Mutating an antibody Fv against a Microbacteriaceae helix-turn-helix protein

The target was a helix-turn-helix domain-containing protein from Microbacteriaceae: MEALAHVEVTPAFLTQAEVAVLLGVPERTLEGWRLTKSGPPWLKFGRHVKYDRVDVLAWAREQRRG

The starting Fv, numbered sequentially along each chain, was: VH: QVQLVQSGAEVKKPGSSVKVSCKASGGSISKYILSWVRQAPGQGLEWMGWIFQSVNMINYAQKFQGRVIITADESSNTAYMELNSLKSEDTAVYYCAKHQTFYDSDDDDYGNRALDIWGQGTMVTVSS VL: DIVLTQTPLSLPVSLGDQASISCRSSQSLLDFFGHKNLHWYLQKPGQSPKLLIYKVSNRASGVPDRFSGSGSGTDFTLKISRVEAEDLGVYFCSQNVFFIPQTFGAGTKLELK

Predicted structure:
């Protein structure tokens, strides 16, 4: 958690659309990855899919081929 | 079509600060990642950092960490880059540039992250 | 950081020549999809850089088919089949591998003999 002096709170969870922008992929790719459990980790908040910001970044970092 | 228009040229003294603006039109800056890149006269391109405003995510190049502040204001659709403690070596043209999104390519769309739209550049001259 | 080494730094040509510019990466540029995140930009005199080729070989919108990109391993090439006057300027390769600081080659100036 950041120390704050009138700074906006950083969202802990990202929408599918935001993850799509961040990773440079279509939303339908994220949907397919959820079905095959091959993309970033995700959660359900009721009927909505969310992605934990830290988990997405960690997953993305692990995808670098080398 | 997104367009990026930057603030005008500035002449600054060493030790001062500069804040360059980058106003977007044709789309919200909250929907894509925006980078700042500079080019010293007669030299190559140097990435400074990027911002993804909607998730308040900012990444700075190590060289500029502690001197650069990148912000964005969704209500004015404008991003800003502030560079502090200016030195003569900071004399350069400063560009804002948009990262590709899924919707910005003509082919298979996967993993598109190149800088597809650039502002016109802002010359910052640092001299005593 | 990933270092991109461009050769040559200056490429004198006559109009109509074929031109070839090399970019070598110090590290792999592969992403999860198996694409190499190597891009090419053209900066004409007095202008901002413009995206020319992304992910090695994909032409950006409006880029003529005389421009082509290719790569093998960490070695990448931009070719222009017939240089036209509007192609003169400085060409930069760049990488944007996720969570690696974005870097650029030093540039190749395509200029008339």
């Amino acid at each position: 958690m950041e120390a704050l002096a009138h700074v906006e709170v950083t969202p802990a969870f990202l929408t599918q659309a935001e993850v799509a922008v961040l990773l440079g992929v279509p939303e339908r790719t994220l949907e397919g990855w959820r079905l095959t459990k091959s993309g970033p980790p995700w959660l359900k908040f009721g009927r909505h899919v969310k992605y934990d910001r830290v988990d997405v970044l960690a997953w993305a970092r692990e995808q670098r081929r080398g | 079509q997104v367009q990026l228009v930057q603030s005008g040229a500035e002449v600054k003294k060493p030790g001062s600060s500069v804040k360059v603006s980058c106003k977007a039109s044709g789309g919200s800056i909250s929907k894509y990642i925006l980078s700042w890149v500079r080019q010293a006269p007669g030299q190559g391109l140097e990435w400074m950092g990027w911002i993804f405003q909607s998730v308040n995510m900012i990444n700075y190049a190590q060289k500029f960490q502690g001197r650069v502040i990148i912000t964005a204001d969704e209500s004015s659709n404008t991003a800003y880059m502030e560079l502090n403690s200016l030195k003569s070596e900071d004399t350069a043209v400063y560009y804002c540039a948009k990262h590709q999104t899924f919707y910005d390519s003509d082919d298979d769309d996967y993993g598109n992250r190149a800088l597809d739209i650039w502002g016109q550049g802002t010359m910052v001259t640092v001299s005593s | 950081d990933i270092v991109l080494t461009q050769t040559p730094l200056s490429l004198p040509v006559s109009l109509g020549d074929q031109a070839s510019i090399s970019c070598r990466s110090s590290q792999s540029l592969l992403d999860f999809f198996g694409h190499k995140n190597l891009h090419w930009y053209l900066q004409k005199p007095g202008q901002s850089p413009k995206l020319l080729i992304y992910k090695v070989s994909n032409r950006a919108s409006g880029v003529p088919d005389r421009f082509s990109g290719s790569g093998s391993g960490t070695d990448f090439t931009l070719k222009i089949s017939r240089v036209e006057a509007e192609d003169l300027g400085v060409y930069f390769c760049s990488q944007n591998v996720f969570f690696i600081p974005q870097t650029f080659g030093a540039g190749t100036k395509l200029e008339l003999k």

Nothing here was measured; all structures and binding effects were predicted by computation.

The first variant, heavy-chain F52V, was computed to be unfavorable. Phe52 in CDR-H2 had rested against the target's Glu18, Val21 and Leu22, and with valine the antibody could not be placed reliably. The short side chain probably failed to cover this largely nonpolar patch.

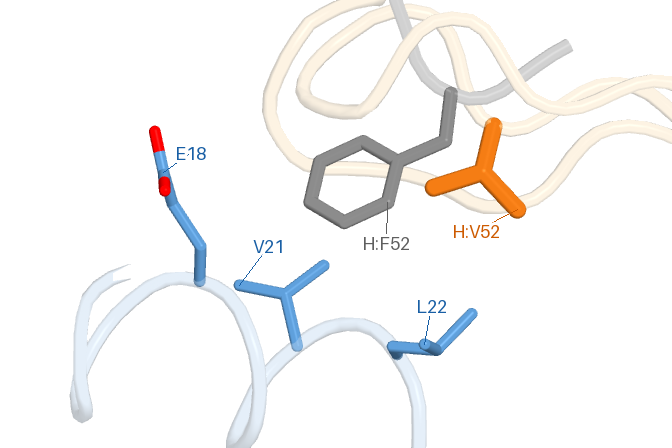
Heavy-chain F52V beside target Glu18, Val21 and Leu22, with the old side chain gray, the new one orange and target residues blue. In every panel, a dashed line is a polar contact in that particular model; only those that persist from model to model count as bonds in the text.

Heavy-chain K31G + F102W came out about level with the start, which remained the running best. Position 31 in CDR-H1 only grazed target Val21 as either residue. In CDR-H3, Phe102 had lain against target Val25 and Pro26, whereas tryptophan met Ala20 and Val25, apparently an even trade.

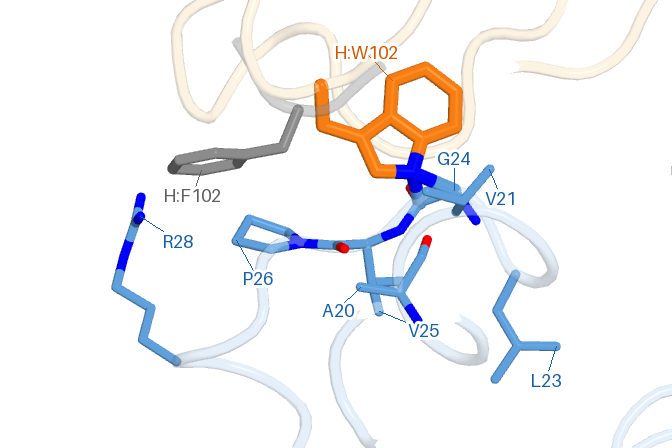
Heavy-chain F102W near target Ala20, Val25 and Pro26.

The prediction for heavy-chain V55K + light-chain F32D was unfavorable. Val55 in CDR-H2 had contacted target Leu14 and Glu18, while Phe32 in CDR-L1 had touched target Gln63 and made a backbone hydrogen bond to Arg65. No dependable complex emerged. Putting charges in place of nonpolar packing may have been costly, but either mutation could have been responsible.

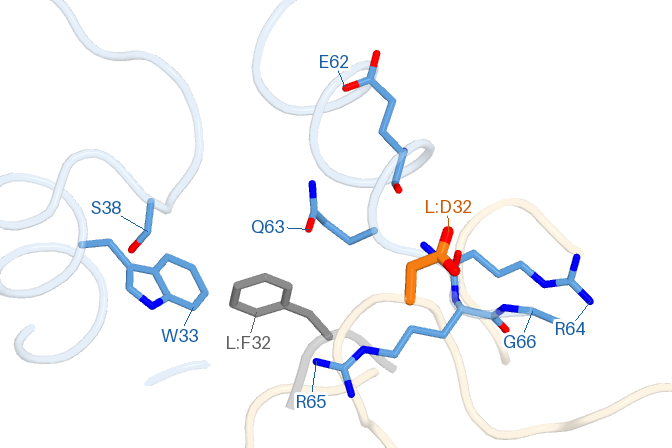
Light-chain F32D, laid onto the earlier pose, near target Gln63 and Arg65.

Heavy-chain F102P was computed to be favorable and became the running best. Where phenylalanine had covered target Val25 and Pro26, proline sat against Ala20, Gly24 and Val25. Heavy-chain Tyr103 gained a hydrogen bond to target Glu27 and heavy-chain Asp108 a salt bridge with target Arg28, although heavy-chain Asn56 lost its hydrogen bond to target Thr10. Proline restricts the backbone, so it may have shaped CDR-H3 to fit this turn between target helices.

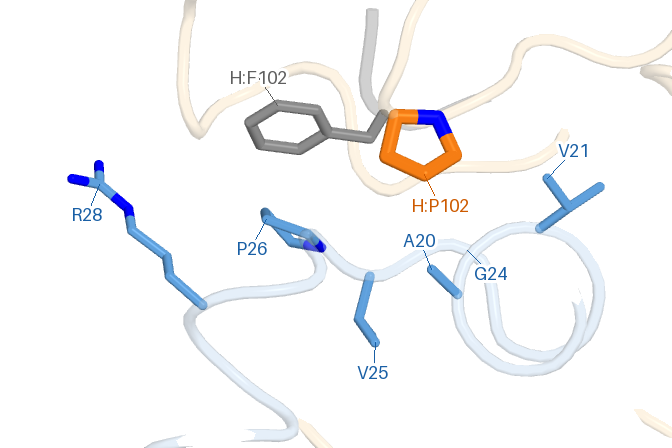
Heavy-chain F102P near target Ala20, Gly24 and Val25.

Next came heavy-chain N56L + light-chain V97D, which was favorable in the calculation, and both mutations were carried forward. In CDR-H2, Asn56 had leaned on target Thr10; leucine instead met Pro11, a suitably nonpolar partner, and made a backbone hydrogen bond to Arg53. In CDR-L3, Val97 had touched target Arg64, but aspartate found no lasting partner, and light-chain Ile100 also lost Arg64. The new contacts were on the heavy chain, though neither mutation was tested alone.

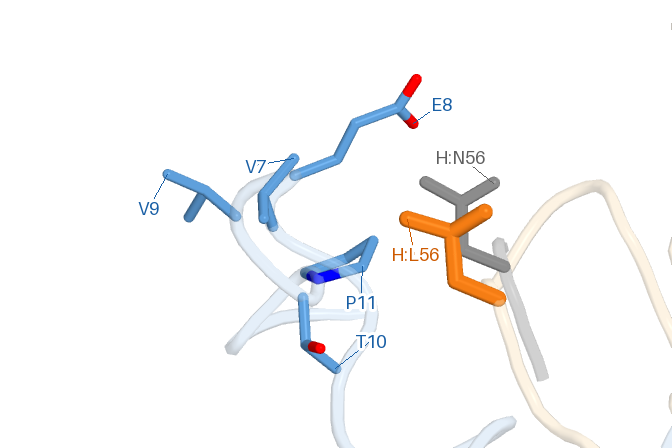
Heavy-chain N56L near target Thr10 and Pro11.

Heavy-chain D109S + Y110S was computed to be neutral and was not kept. In CDR-H3, Asp109 had lacked a stable contact and Tyr110 had lain on target Val25 and Pro26. Both serines merely brushed that turn, suggesting that the aromatic ring was dispensable.

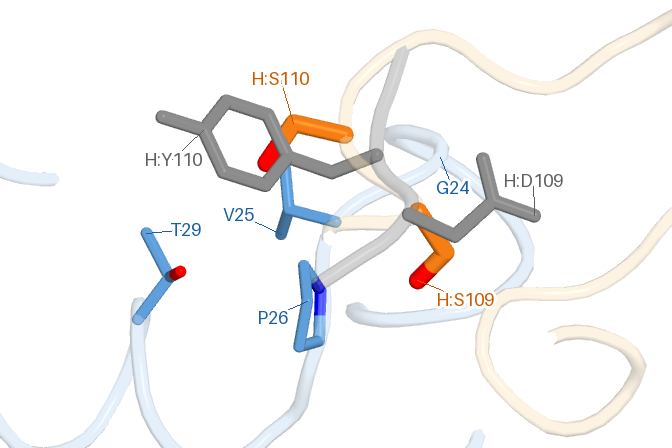
Heavy-chain D109S + Y110S near target Gly24, Val25 and Pro26.

An unfavorable prediction followed for heavy-chain P102L. In the running best, proline had touched target Ala20, Val21, Gly24, Val25 and Pro26; leucine retained only the last three. Heavy-chain Ile33 picked up target Val21, but heavy-chain Tyr103 lost target Glu27 and light-chain Phe99 lost target Leu57. Proline's shape seemed to matter more than hydrophobicity alone.

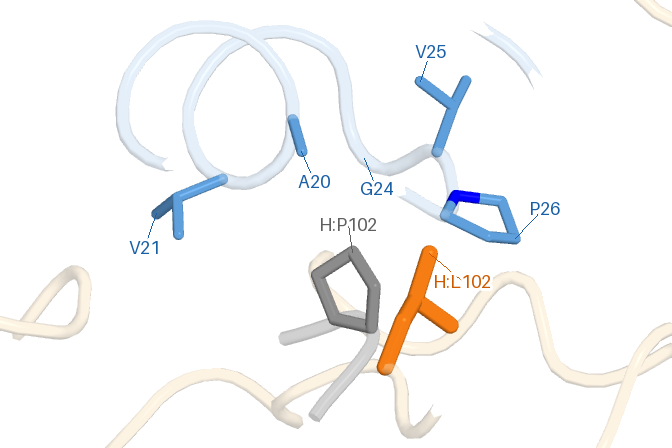
Heavy-chain P102L near target Ala20, Val21 and Gly24 through Pro26.

Heavy-chain T101W + light-chain F99Q was computed to be strongly unfavorable. Thr101 in CDR-H3 had only skimmed target Val21, whereas Phe99 in CDR-L3 had packed against target Leu57, Ala60 and Arg61. The variant had no trustworthy binding arrangement. Tryptophan may have crowded its loop, polar glutamine may have left the target helix poorly covered, or both.

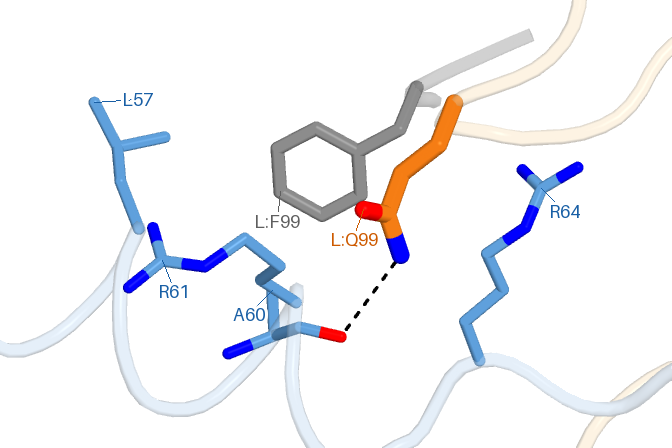
Light-chain F99Q near target Leu57, Ala60 and Arg61.

With heavy-chain Y103S + D109N, predicted binding hardly moved, and the running best stood. Serine gave up Tyr103's packing and hydrogen bond with target Glu27, while Asn109 just reached target Gly24. Heavy-chain Ile33 gained target Val21, and light-chain Phe99 lost target Leu57. The Glu27 bond therefore looked nonessential.

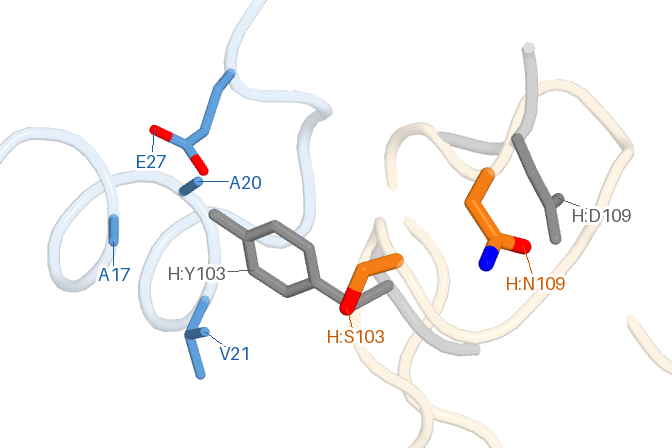
Heavy-chain Y103S + D109N, with target Ala20, Val21 and Glu27.

Heavy-chain I33L + L56T was also computed to be neutral. In CDR-H1, Ile33 had lightly touched target Val21 and Leu22, and leucine settled more fully onto Val21. Thr56 lost the contacts with target Pro11 and Arg53. A gain may have offset a loss, or neither mattered much.

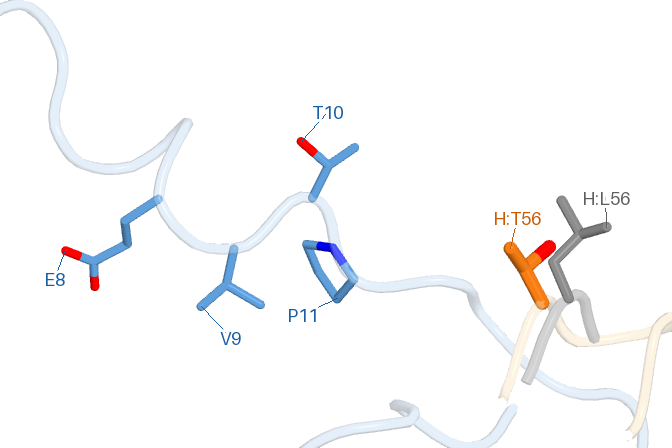
Heavy-chain L56T near target Thr10 and Pro11.

Heavy-chain Y103I + D108R left the prediction essentially unchanged. The hydrogen bond to target Glu27 and the salt bridge with Arg28 both vanished; Ile103 only grazed target Pro26, and Arg108 had no consistent partner. This suggested that those polar contacts were not the main reason F102P had helped.

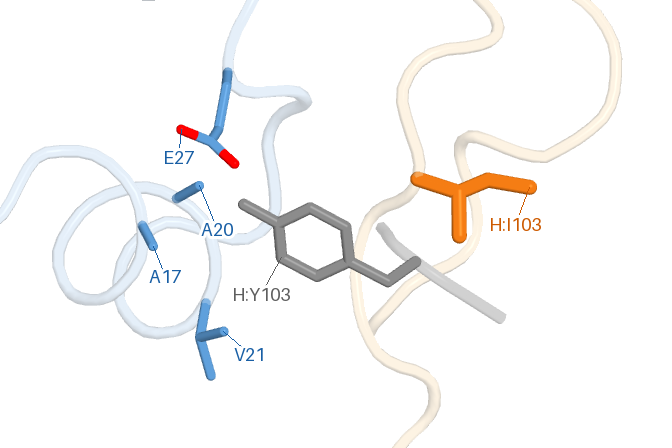
Heavy-chain Y103I, with target Ala20, Val21 and Glu27.

For heavy-chain L56K + D108I, the computed effect was again negligible, and nothing was carried forward. Lysine preserved leucine's contact with target Pro11 and backbone bond to Arg53, plausibly using its long hydrocarbon stem for the packing. Ile108 exchanged the salt bridge for a faint contact with target Pro26, and light-chain Ile100 regained target Arg64.

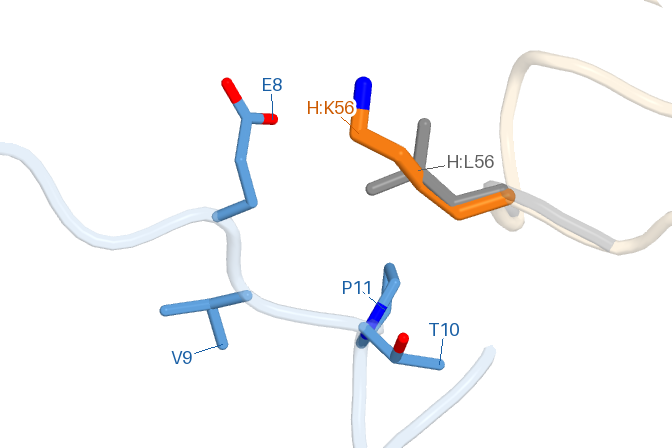
Heavy-chain L56K near target Thr10 and Pro11.

Heavy-chain P102R + Y110S was computed to be unfavorable. Arginine formed a salt bridge with target Glu27 but abandoned proline's broad packing, and Ser110 scarcely reached target Pro26. Heavy-chain Gly111 lost its backbone hydrogen bond with target Gly24, and heavy-chain Tyr103 its packing on Glu27, although heavy-chain Ile33 gained target Val21. Since Y110S had been tolerated earlier, replacing proline was the likelier cause.

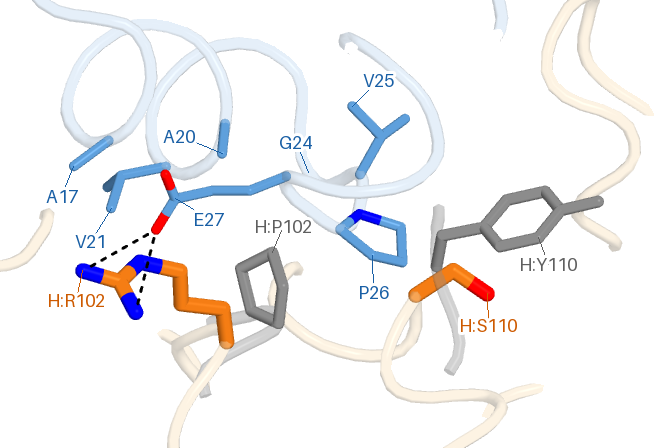
Heavy-chain P102R + Y110S near target Gly24 through Glu27.

Heavy-chain L56D + Y110S also drew an unfavorable prediction. Aspartate kept the backbone bond to target Arg53 and hydrogen-bonded to Thr10, but lost Pro11 and sat near the negatively charged Glu8. Ser110 again made only glancing contact with the turn. Because variants carrying Thr56, Lys56 or Ser110 had been neutral, charge repulsion was a plausible explanation.

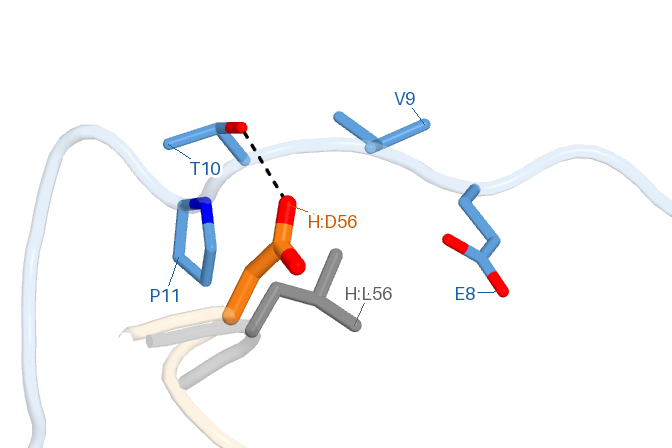
Heavy-chain L56D near target Glu8, Thr10 and Pro11.

Heavy-chain V55I + light-chain F33L was computed to be favorable and became the running best. Ile55 kept valine's contacts with target Leu14, Glu18 and Arg53 and, with one more carbon, also reached Leu22. In CDR-L1, Leu33 lay against target Val25 and Trp33 as phenylalanine had, while light-chain Ile100 recovered target Arg64. Fuller nonpolar packing at heavy-chain position 55 was a reasonable inference, but the mutations were not separated.

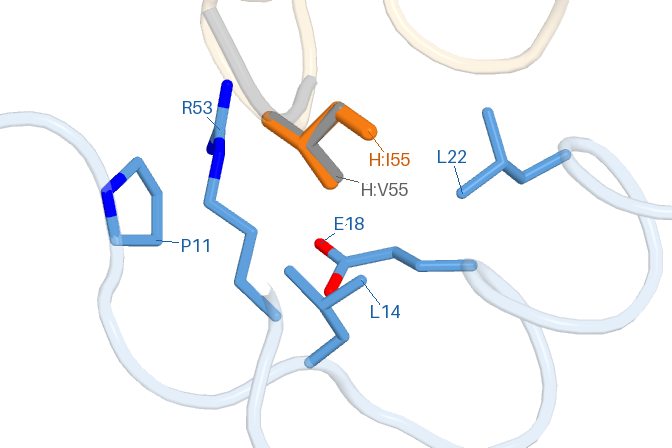
Heavy-chain V55I near target Leu14, Glu18, Leu22 and Arg53.

The overall best carried heavy-chain V55I + N56L + F102P and light-chain F33L + V97D. It was computed to be far more favorable than the start, with moderate confidence in its interface: VH: QVQLVQSGAEVKKPGSSVKVSCKASGGSISKYILSWVRQAPGQGLEWMGWIFQSILMINYAQKFQGRVIITADESSNTAYMELNSLKSEDTAVYYCAKHQTPYDSDDDDYGNRALDIWGQGTMVTVSS VL: DIVLTQTPLSLPVSLGDQASISCRSSQSLLDFLGHKNLHWYLQKPGQSPKLLIYKVSNRASGVPDRFSGSGSGTDFTLKISRVEAEDLGVYFCSQNDFFIPQTFGAGTKLELK

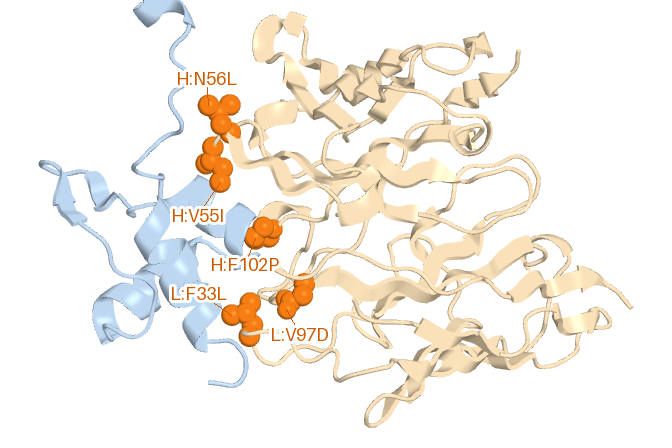
The final complex, with the target pale blue, the Fv pale orange and the mutated side chains as orange spheres.

Overall, the predictions favored nonpolar coverage of the target's Leu14, Val21 and Leu22 by heavy-chain Phe52, Ile55 and Met57, with an aromatic ring at 52 and a branched aliphatic side chain at 55. At the target's Gly24 to Pro26 turn, they favored proline at heavy-chain 102, accompanied by hydrogen bonds to the target backbone from heavy-chain Gly111 and Arg113. Light-chain Phe32, Phe98 and Phe99 covered the target helix from Leu57 to Gln63, and light-chain Leu33 met target Val25 and Trp33. Heavy-chain Met57, Gly111 and Arg113 and light-chain Phe98 were never varied, so their roles rested on modelled contacts alone.

Heavy-chain positions 103, 108, 109 and 110 tolerated substitution, even when hydrogen bonds or salt bridges disappeared. The predictions argued against shrinking heavy-chain Phe52 or replacing Pro102 and, on the evidence of paired mutations only, against a negative charge at heavy-chain 56, bulk at heavy-chain 101, and charged or polar residues at heavy-chain 55 and light-chain 32 and 99.